User: The target is a YlbF family regulator from Bacillota, possibly a single domain of it: MKQSAHNLNQKIKDLEEVKQYLFYKKVIEEDAEIQKLLAKIKQTQDQMQEALKQKQMSNYQNLKKELAQYRFIFEKHPLLQNYLQYKKDVEQILQEVISVLTWE

The starting binder is a nanobody, numbered sequentially along its chain: QVQLVESGGGLVQAGGSLRLSCAASGSISSNNIMGWYRQAPGKQRELVATISSDDLKYYADSVKGRFTISRDNAKNTVYLQMNSLKPEDTAVYYCRHIQGNYRDYYDYWGQGTQVTVSS

Predicted structure:
Amino acid sequence: MKQSAHNLNQKIKDLEEVKQYLFYKKVIEEDAEIQKLLAKIKQTQDQMQEALKQKQMSNYQNLKKELAQYRFIFEKHPLLQNYLQYKKDVEQILQEVISVLTWE
Amino acid sequence: QVQLVESGGGLVQAGGSLRLSCAASGSISSNNIMGWYRQAPGKQRELVATISSDDLKYYADSVKGRFTISRDNAKNTVYLQMNSLKPEDTAVYYCRHIQGNYRDYYDYWGQGTQVTVSS
């Protein structure tokens, strides 16, 4: 996957859709509120795993409810919605490129 | 360097309307996101609405259908039209401006404007 893969990667990065995706990806990565929410999700998942190990089923069910609330807030976050729209656009373009490259 | 100046806050009765403005000045890039956040007493700051430079708009569920974000790119100004205001909308409203590219990221905040909705 010589220079041809590198050249294709450069052409993909030049697309306006990819530039927008990369910018919004950076926005998500740098947003303190979203990063705090992601950390809370991870923390809750770890606590659920520990509750299962300790056979604390009531605590596990309470943590499961908390996790669902954090995920709902995350999935509805407007900055995430911006990112997902541009990600969807890029995924459609890449699917078309892969389809062409795998033509038989 | 980007400076943000908010205006339009104030006291209004429930059911009323306000229009917030945020003017950005300085070194504004063409590719940016502007948005409104709010912070009520004793609560964490929350995102209200965003608008991209290509006019892609998103709203928090709590304001959807009541608030409208818009922008005037020639003036580098973003607006928040707030209708059907509720006491729960009482907060300090902050303008945010994000610009840059995948290598450089710049994030600016206004000083805030108070919105108070009386019952």
């Amino acid at each position: 996957m010589k220079q041809s893969a590198h050249n294709l990667n450069q052409k993909i990065k030049d697309l306006e859709e990819v530039k927008q995706y990369l910018f919004y990806k950076k926005v998500i990565e740098e947003d303190a509120e979203i990063q705090k929410l992601l950390a809370k999700i991870k923390q809750t998942q770890d606590q659920m795993q520990e509750a299962l190990k300790q056979k604390q089923m009531s605590n596990y069910q309470n943590l499961k409810k908390e996790l669902a609330q954090y995920r709902f807030i995350f999935e509805k976050h407007p900055l995430l919605q911006n990112y997902l729209q541009y990600k969807k656009d890029v995924e459609q373009i890449l699917q078309e490129v892969i389809s062409v490259l795998t033509w038989e | 360097q980007v400076q943000l100046v908010e205006s339009g806050g104030g006291l209004v009765q429930a059911g009323g309307s306000l229009r917030l403005s945020c003017a950005a000045s300085g070194s504004i890039s063409s590719n940016n996101i502007m948005g409104w956040y709010r912070q009520a007493p004793g609560k964490q700051r929350e995102l209200v609405a965003t608008i991209s430079s290509d006019d892609l708009k998103y709203y928090a569920d709590s304001v959807k259908g009541r608030f409208t974000i818009s922008r005037d790119n020639a003036k580098n100004t973003v607006y928040l039209q707030m209708n059907s205001l509720k006491p729960e909308d009482t907060a300090v409203y902050y303008c945010r401006h994000i610009q840059g590219n995948y290598r450089d990221y710049y994030d600016y905040w206004g000083q805030g404007t108070q919105v108070t909705v009386s019952s």

Where does it sit?

Advisor: All structures and outcomes here are predicted by computation, and none is measured. The site is mostly helical, spanning target residues Glu16 to Glu33 and Phe72 to Tyr86. Binder Ile33 and Ile98 rest on target Phe23 and Val27, while binder Arg45 and Arg96 form salt bridges with target Glu33 and Asp31, respectively.

User: In the binder's CDR3, Gln99 and Gly100 graze target Phe23, and Tyr105 lies against target Lys26, Val27 and Glu30. Which way does p.Gln99Leu/p.Gly100Tyr/p.Tyr105Trp shift affinity?

Advisor: Downward; predicted affinity drops. The variant has no reliable pose. Added bulk may crowd the loop, but no single mutation can be blamed.

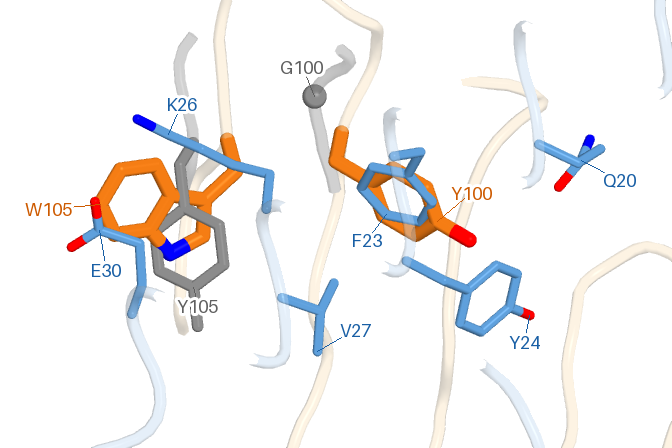
Mutations p.Tyr105Trp and p.Gly100Tyr are overlaid on the parent pose near target Phe23, Lys26, Val27 and Glu30, with old side chains gray, new ones orange and target residues blue. In every panel, a dashed line is a polar contact in that particular model; the text counts only contacts that most of the models share.

User: Does p.Tyr105Leu alone, at that same patch, hurt or help?

Advisor: It helps in the prediction, and becomes the parent sequence. Leucine keeps all three contacts and adds target Phe23, although binder Asn31 and Ile98 lose their packing on that ring. A smaller aliphatic side chain probably fits this helix face more easily.

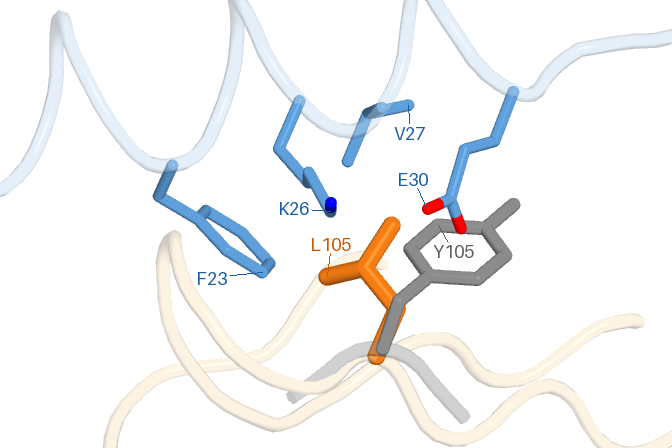
Mutation p.Tyr105Leu is shown with target Phe23, Lys26, Val27 and Glu30.

User: Binder Ile33 in CDR1 contacts target Phe23, Tyr24 and Val27. In CDR2, Ser52 brushes target Tyr24 and Tyr86, while Tyr58 covers target Pro78, Gln81 and Asn82 and hydrogen-bonds to the Gln81 backbone. Will p.Ile33Val/p.Ser52Asp/p.Tyr58Met bind worse?

Advisor: Yes, far worse by prediction, with no convincing pose. Shortening Ile33 might loosen a hydrophobic contact, but the three effects cannot be separated.

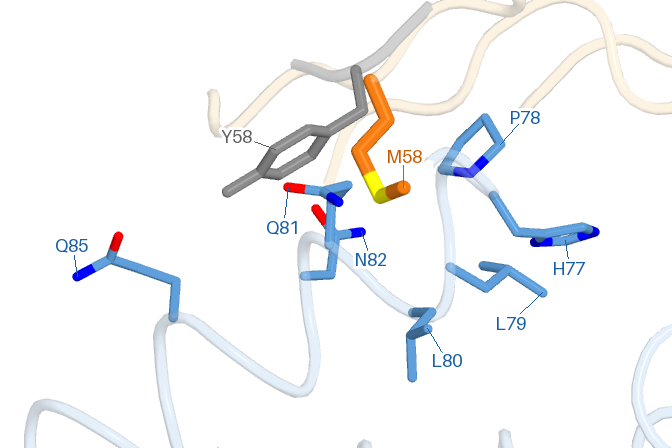
Mutation p.Tyr58Met is overlaid on the parent pose near target Pro78, Gln81 and Asn82.

User: Binder Asp54 in CDR2 hydrogen-bonds to target Tyr86, Tyr58 covers the Pro78 patch, and Arg96 in CDR3 pairs with target Asp31. Does p.Asp54Glu/p.Tyr58Phe/p.Arg96Gly improve on the parent sequence?

Advisor: No, predicted binding declines sharply, and no dependable pose emerges. Glycine cannot make the salt bridge, a plausible cost, though the other mutations may contribute.

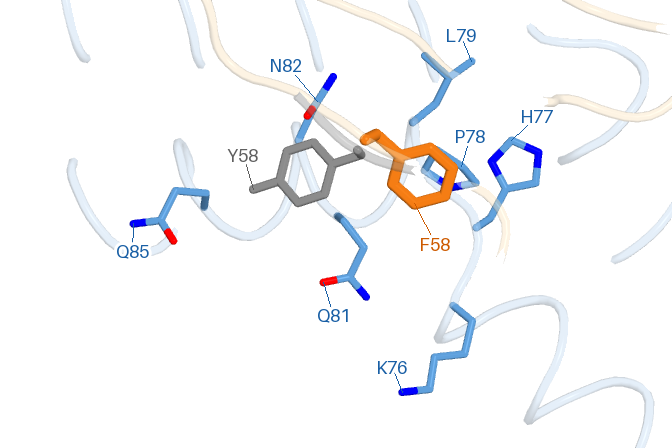
Mutation p.Tyr58Phe is overlaid on the parent pose near target Pro78, Gln81 and Asn82.

User: Binder Gly100 only skims target Phe23. Is p.Gly100Phe likely to be harmful?

Advisor: Yes, likely very harmful, and the complex cannot be placed with confidence. CDR3 may need glycine's backbone freedom or lack room for a ring, which also fits the earlier variant with tyrosine here.

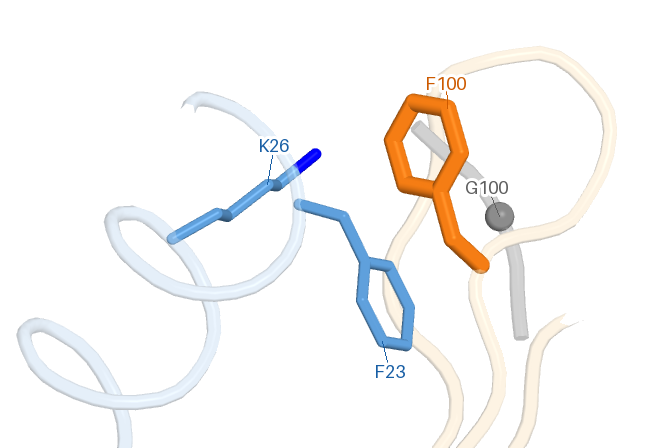
Mutation p.Gly100Phe is shown with target Phe23 and Lys26.

User: Binder Ile98 in CDR3 rests on target Val27. Predict the direction of affinity for p.Ile98Leu.

Advisor: Downward; affinity likely drops, and the pose is uncertain. The two residues are equally large and both hydrophobic, so the position of isoleucine's branch may be what matters.

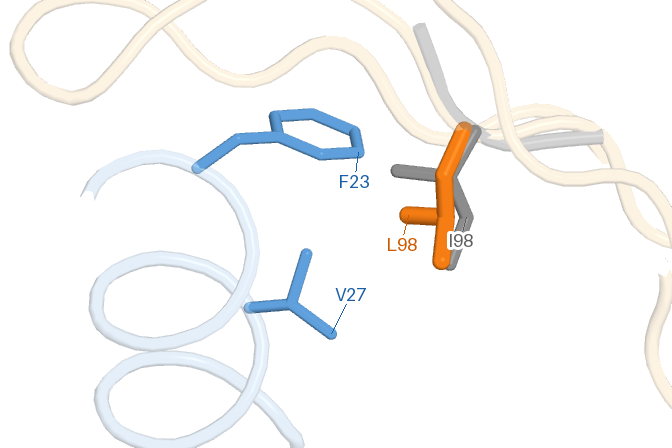
Mutation p.Ile98Leu is shown with target Phe23 and Val27.

User: Binder Ser52 brushes target Tyr24 and Tyr86, Asp54 bonds to that Tyr86, and Tyr58 covers the Pro78 patch. Does p.Ser52Asp/p.Asp54His/p.Tyr58Met hurt or help?

Advisor: It is predicted to help, and becomes the parent sequence. Asp52 hydrogen-bonds to both target tyrosines and packs on Tyr24. His54 bonds to target Glu16 and leans on Gln20. Met58 keeps target Pro78 and Gln81 but gives up Asn82 and the backbone bond. Binder Leu56 now meets target Asn82, and Ile98 regains Phe23.

A carboxylate suits two tyrosine hydroxyls, though no mutation earns the credit alone. Asp52 and Met58 also appeared in the much weaker variant with Val33, suggesting that keeping Ile33, gaining His54 or both make the difference.

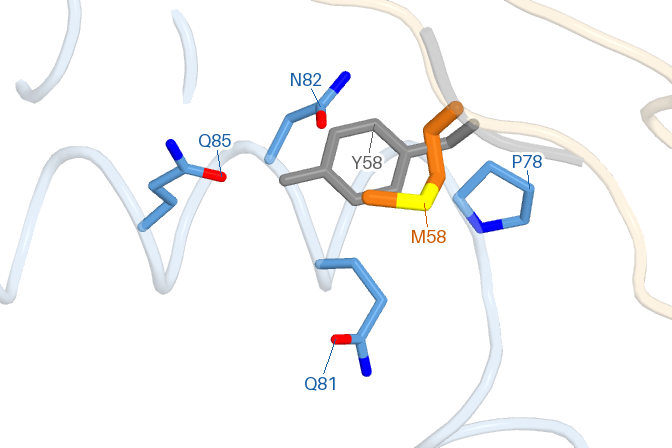
Mutation p.Tyr58Met is shown with target Pro78, Gln81, Asn82 and Gln85.

User: Binder Arg96 forms the salt bridge with target Asp31. Is p.Arg96Trp going to bind worse?

Advisor: Yes, much worse in the model. Tryptophan reaches target Leu79, but the bridge is gone, as are binder Arg45's bridge to target Glu33 and Ile98's contact with Phe23. Hydrophobic packing seems a poor substitute for charge pairing at this acidic edge.

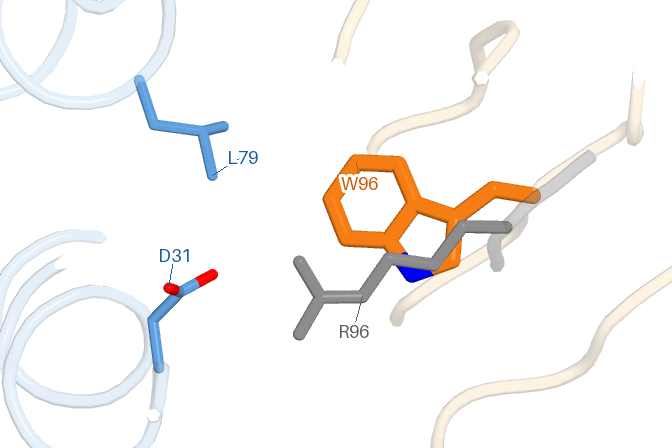
Mutation p.Arg96Trp is shown with target Asp31 and Leu79.

User: Binder Leu56 in CDR2 lies against target Asn82 and Tyr86. Does p.Leu56Val improve binding?

Advisor: No, predicted binding declines. Valine hardly reaches either residue, and binder Asp52 loses its bond to target Tyr86, although Ile33 gains target Leu79. Branching next to the backbone may disturb the loop's hydrogen bonding.

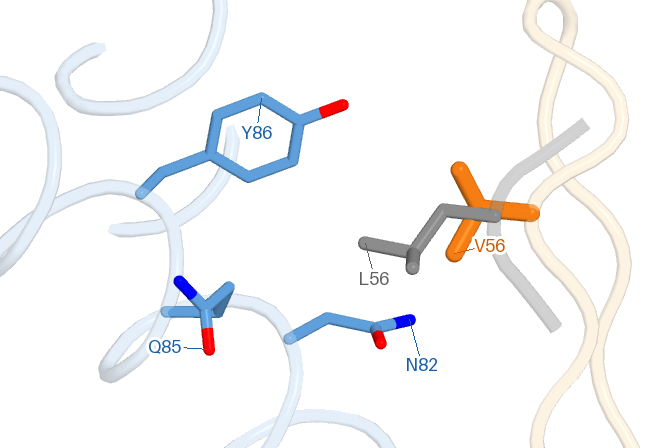
Mutation p.Leu56Val is shown with target Asn82, Gln85 and Tyr86.

User: Binder Tyr102 in CDR3 touches target Leu22. Is p.Tyr102Pro likely to be harmful?

Advisor: Yes, likely harmful. Proline still touches Leu22, so the contacts do not explain it; the ring may constrain the loop unfavorably.

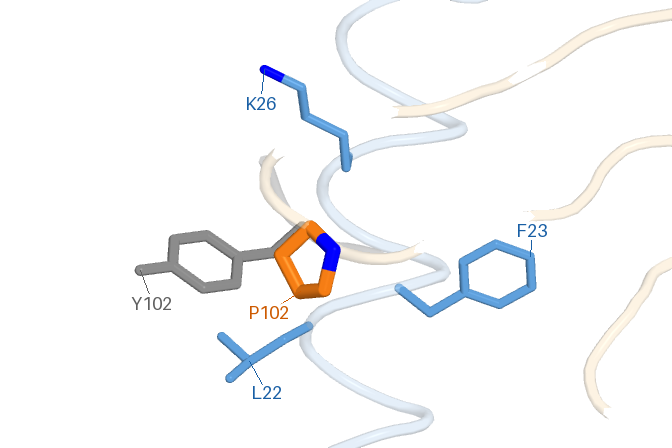
Mutation p.Tyr102Pro is shown with target Leu22, Phe23 and Lys26.

User: Binder Tyr59 in CDR2 makes only glancing contact with target Pro78. Which way does p.Tyr59Leu move affinity?

Advisor: Upward; affinity likely rises, and this becomes the parent sequence. Leucine is just as peripheral, but binder Thr50 now packs on target Pro78. The benefit may be indirect, through a small shift in CDR2.

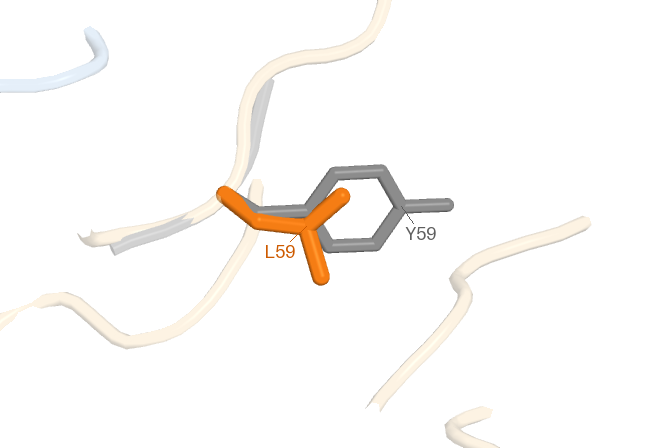
Mutation p.Tyr59Leu is shown with no target residue near enough to draw.

User: Binder Leu105 contacts target Phe23, Lys26, Val27 and Glu30. Does p.Leu105Val hurt or help?

Advisor: Neither, by prediction, so the parent sequence stays. Valine loses only Glu30, suggesting that a compact aliphatic group against the other three is enough.

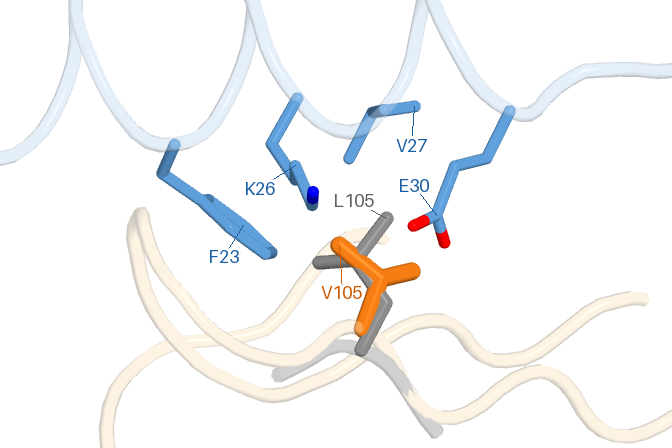
Mutation p.Leu105Val is shown with target Phe23, Lys26, Val27 and Glu30.

User: Binder Asp52 bonds to target Tyr24 and Tyr86, Met58 rests on target Pro78 and Gln81, and Tyr102 touches target Leu22. Will p.Asp52Trp/p.Met58Phe/p.Tyr102Met bind worse?

Advisor: Yes, the prediction is far worse, with no trustworthy pose. Tryptophan may be too large for the space by the two tyrosines, but its effect is not isolated.

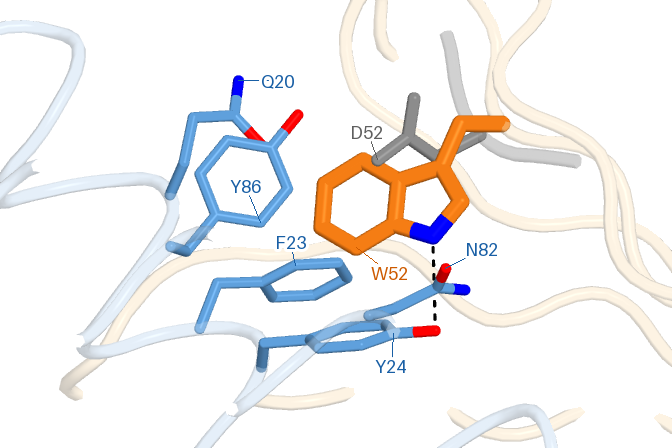
Mutation p.Asp52Trp is shown with target Gln20, Phe23, Tyr24, Asn82 and Tyr86.

User: In CDR1, binder Asn31 hydrogen-bonds to target Gln20 and Asn32 grazes target Phe23. Met58 sits on the Pro78 patch. Does p.Asn31Arg/p.Asn32Arg/p.Met58Ile improve on the parent sequence?

Advisor: No, modelled binding declines despite new contacts. Arg31 keeps the Gln20 bond, forms a salt bridge with target Glu16 and packs on Phe23 and Lys19, bringing two positive charges close together. Arg32 stays marginal, and Ile58 adds target Asn82. Binder Ile33 gains target Val27 and His54 bonds to Gln20, but binder Leu47 and Thr50 lose target His77 and Pro78, respectively. Repulsion or that lost packing could outweigh the gains.

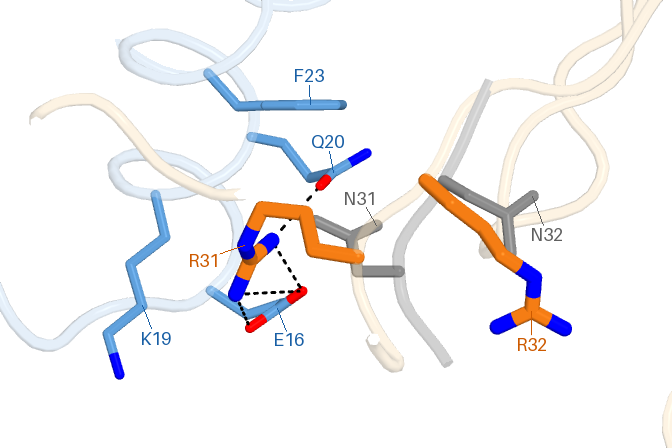
Mutations p.Asn31Arg and p.Asn32Arg are shown with target Glu16, Lys19, Gln20 and Phe23.

User: Binder Leu105 spans target Phe23, Lys26, Val27 and Glu30. Is p.Leu105Phe likely to be harmful?

Advisor: Yes, likely harmful. Like the original tyrosine, phenylalanine keeps the other three but misses Phe23, and binder Thr50 loses target Pro78. Aromatic rings appear to fit here less well than leucine or valine.

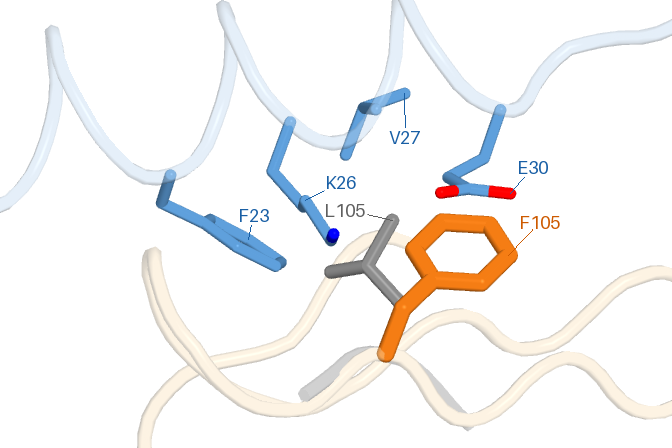
Mutation p.Leu105Phe is shown with target Phe23, Lys26, Val27 and Glu30.

User: Binder Leu56 lies against target Asn82 and Tyr86. Predict the direction of affinity for p.Leu56Ala.

Advisor: Neither direction; affinity is likely about unchanged, and the parent sequence stays. Alanine keeps Tyr86 and drops Asn82, and binder Asp52 retains its bonds. Valine's penalty therefore probably reflects shape more than size.

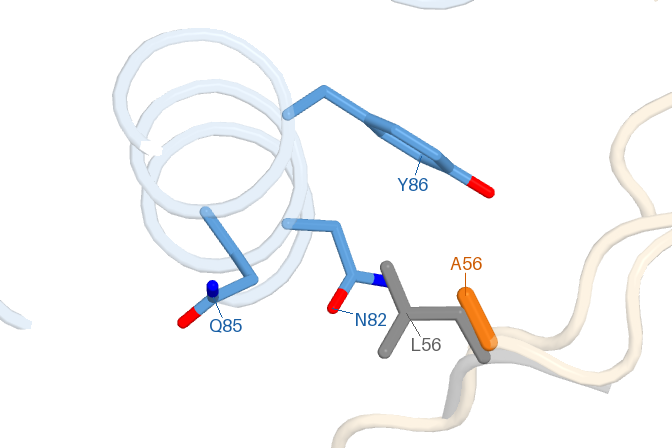
Mutation p.Leu56Ala is shown with target Asn82, Gln85 and Tyr86.

User: Binder Asp52 bonds to target Tyr24 and Tyr86, His54 meets target Glu16 and Gln20, and Tyr102 touches target Leu22. Does p.Asp52Asn/p.His54Tyr/p.Tyr102Ile hurt or help?

Advisor: It hurts in the prediction. Asn52 keeps both bonds but loses packing on Tyr24, and Tyr54 reproduces histidine's contacts. Ile102 keeps Leu22 and bonds through its backbone to target Lys26, while binder Ile98 loses Phe23. Neutral asparagine may accept hydrogen bonds less well than aspartate, but the cause is unresolved.

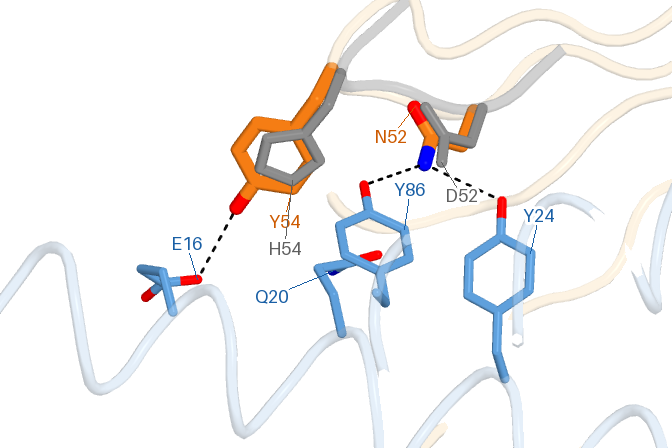
Mutations p.Asp52Asn and p.His54Tyr are shown with target Glu16, Gln20, Tyr24 and Tyr86.

User: Which design is best overall?

Advisor: The one carrying p.Ser52Asp/p.Asp54His/p.Tyr58Met/p.Tyr59Leu/p.Tyr105Leu. It is predicted to bind far better than the start, with moderate confidence in its interface.

Its sequence is: QVQLVESGGGLVQAGGSLRLSCAASGSISSNNIMGWYRQAPGKQRELVATIDSHDLKMLADSVKGRFTISRDNAKNTVYLQMNSLKPEDTAVYYCRHIQGNYRDLYDYWGQGTQVTVSS

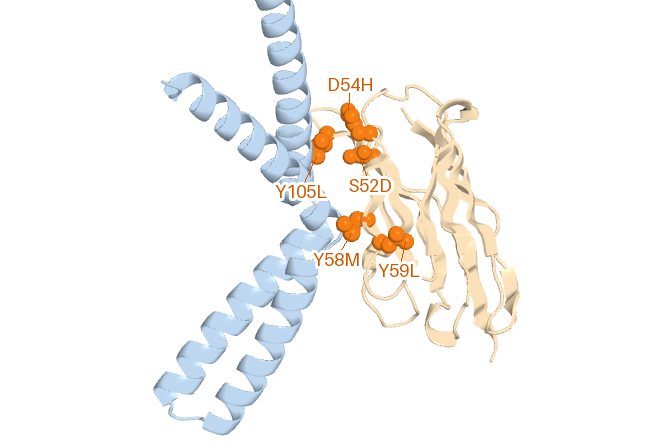
The final complex shows the target in pale blue and the binder in pale orange, with side chains that differ from the start as orange spheres.

User: What does this target want from a binder?

Advisor: The predictions favor aliphatic packing around target Phe23, Tyr24 and Val27, supplied by binder Ile33, Ile98 and leucine or valine at 105. They favor positive charge opposite target Asp31 and Glu33, from binder Arg96 and Arg45.

In CDR2, they favor Asp52 bonding to target Tyr24 and Tyr86, His54 reaching target Glu16, and Met58 on target Pro78 and Gln81, though these are supported only as a set. Binder Leu47 and Thr50 also cover target Pro78, Leu59 seems to help indirectly, and position 56 accepts leucine or alanine.

In the binder, they disfavor aromatic rings at 100 and 105, losing Arg96, leucine at 98, valine at 56 and proline at 102. More tentatively, they argue against bulk at 52 and positive charge beside target Lys19.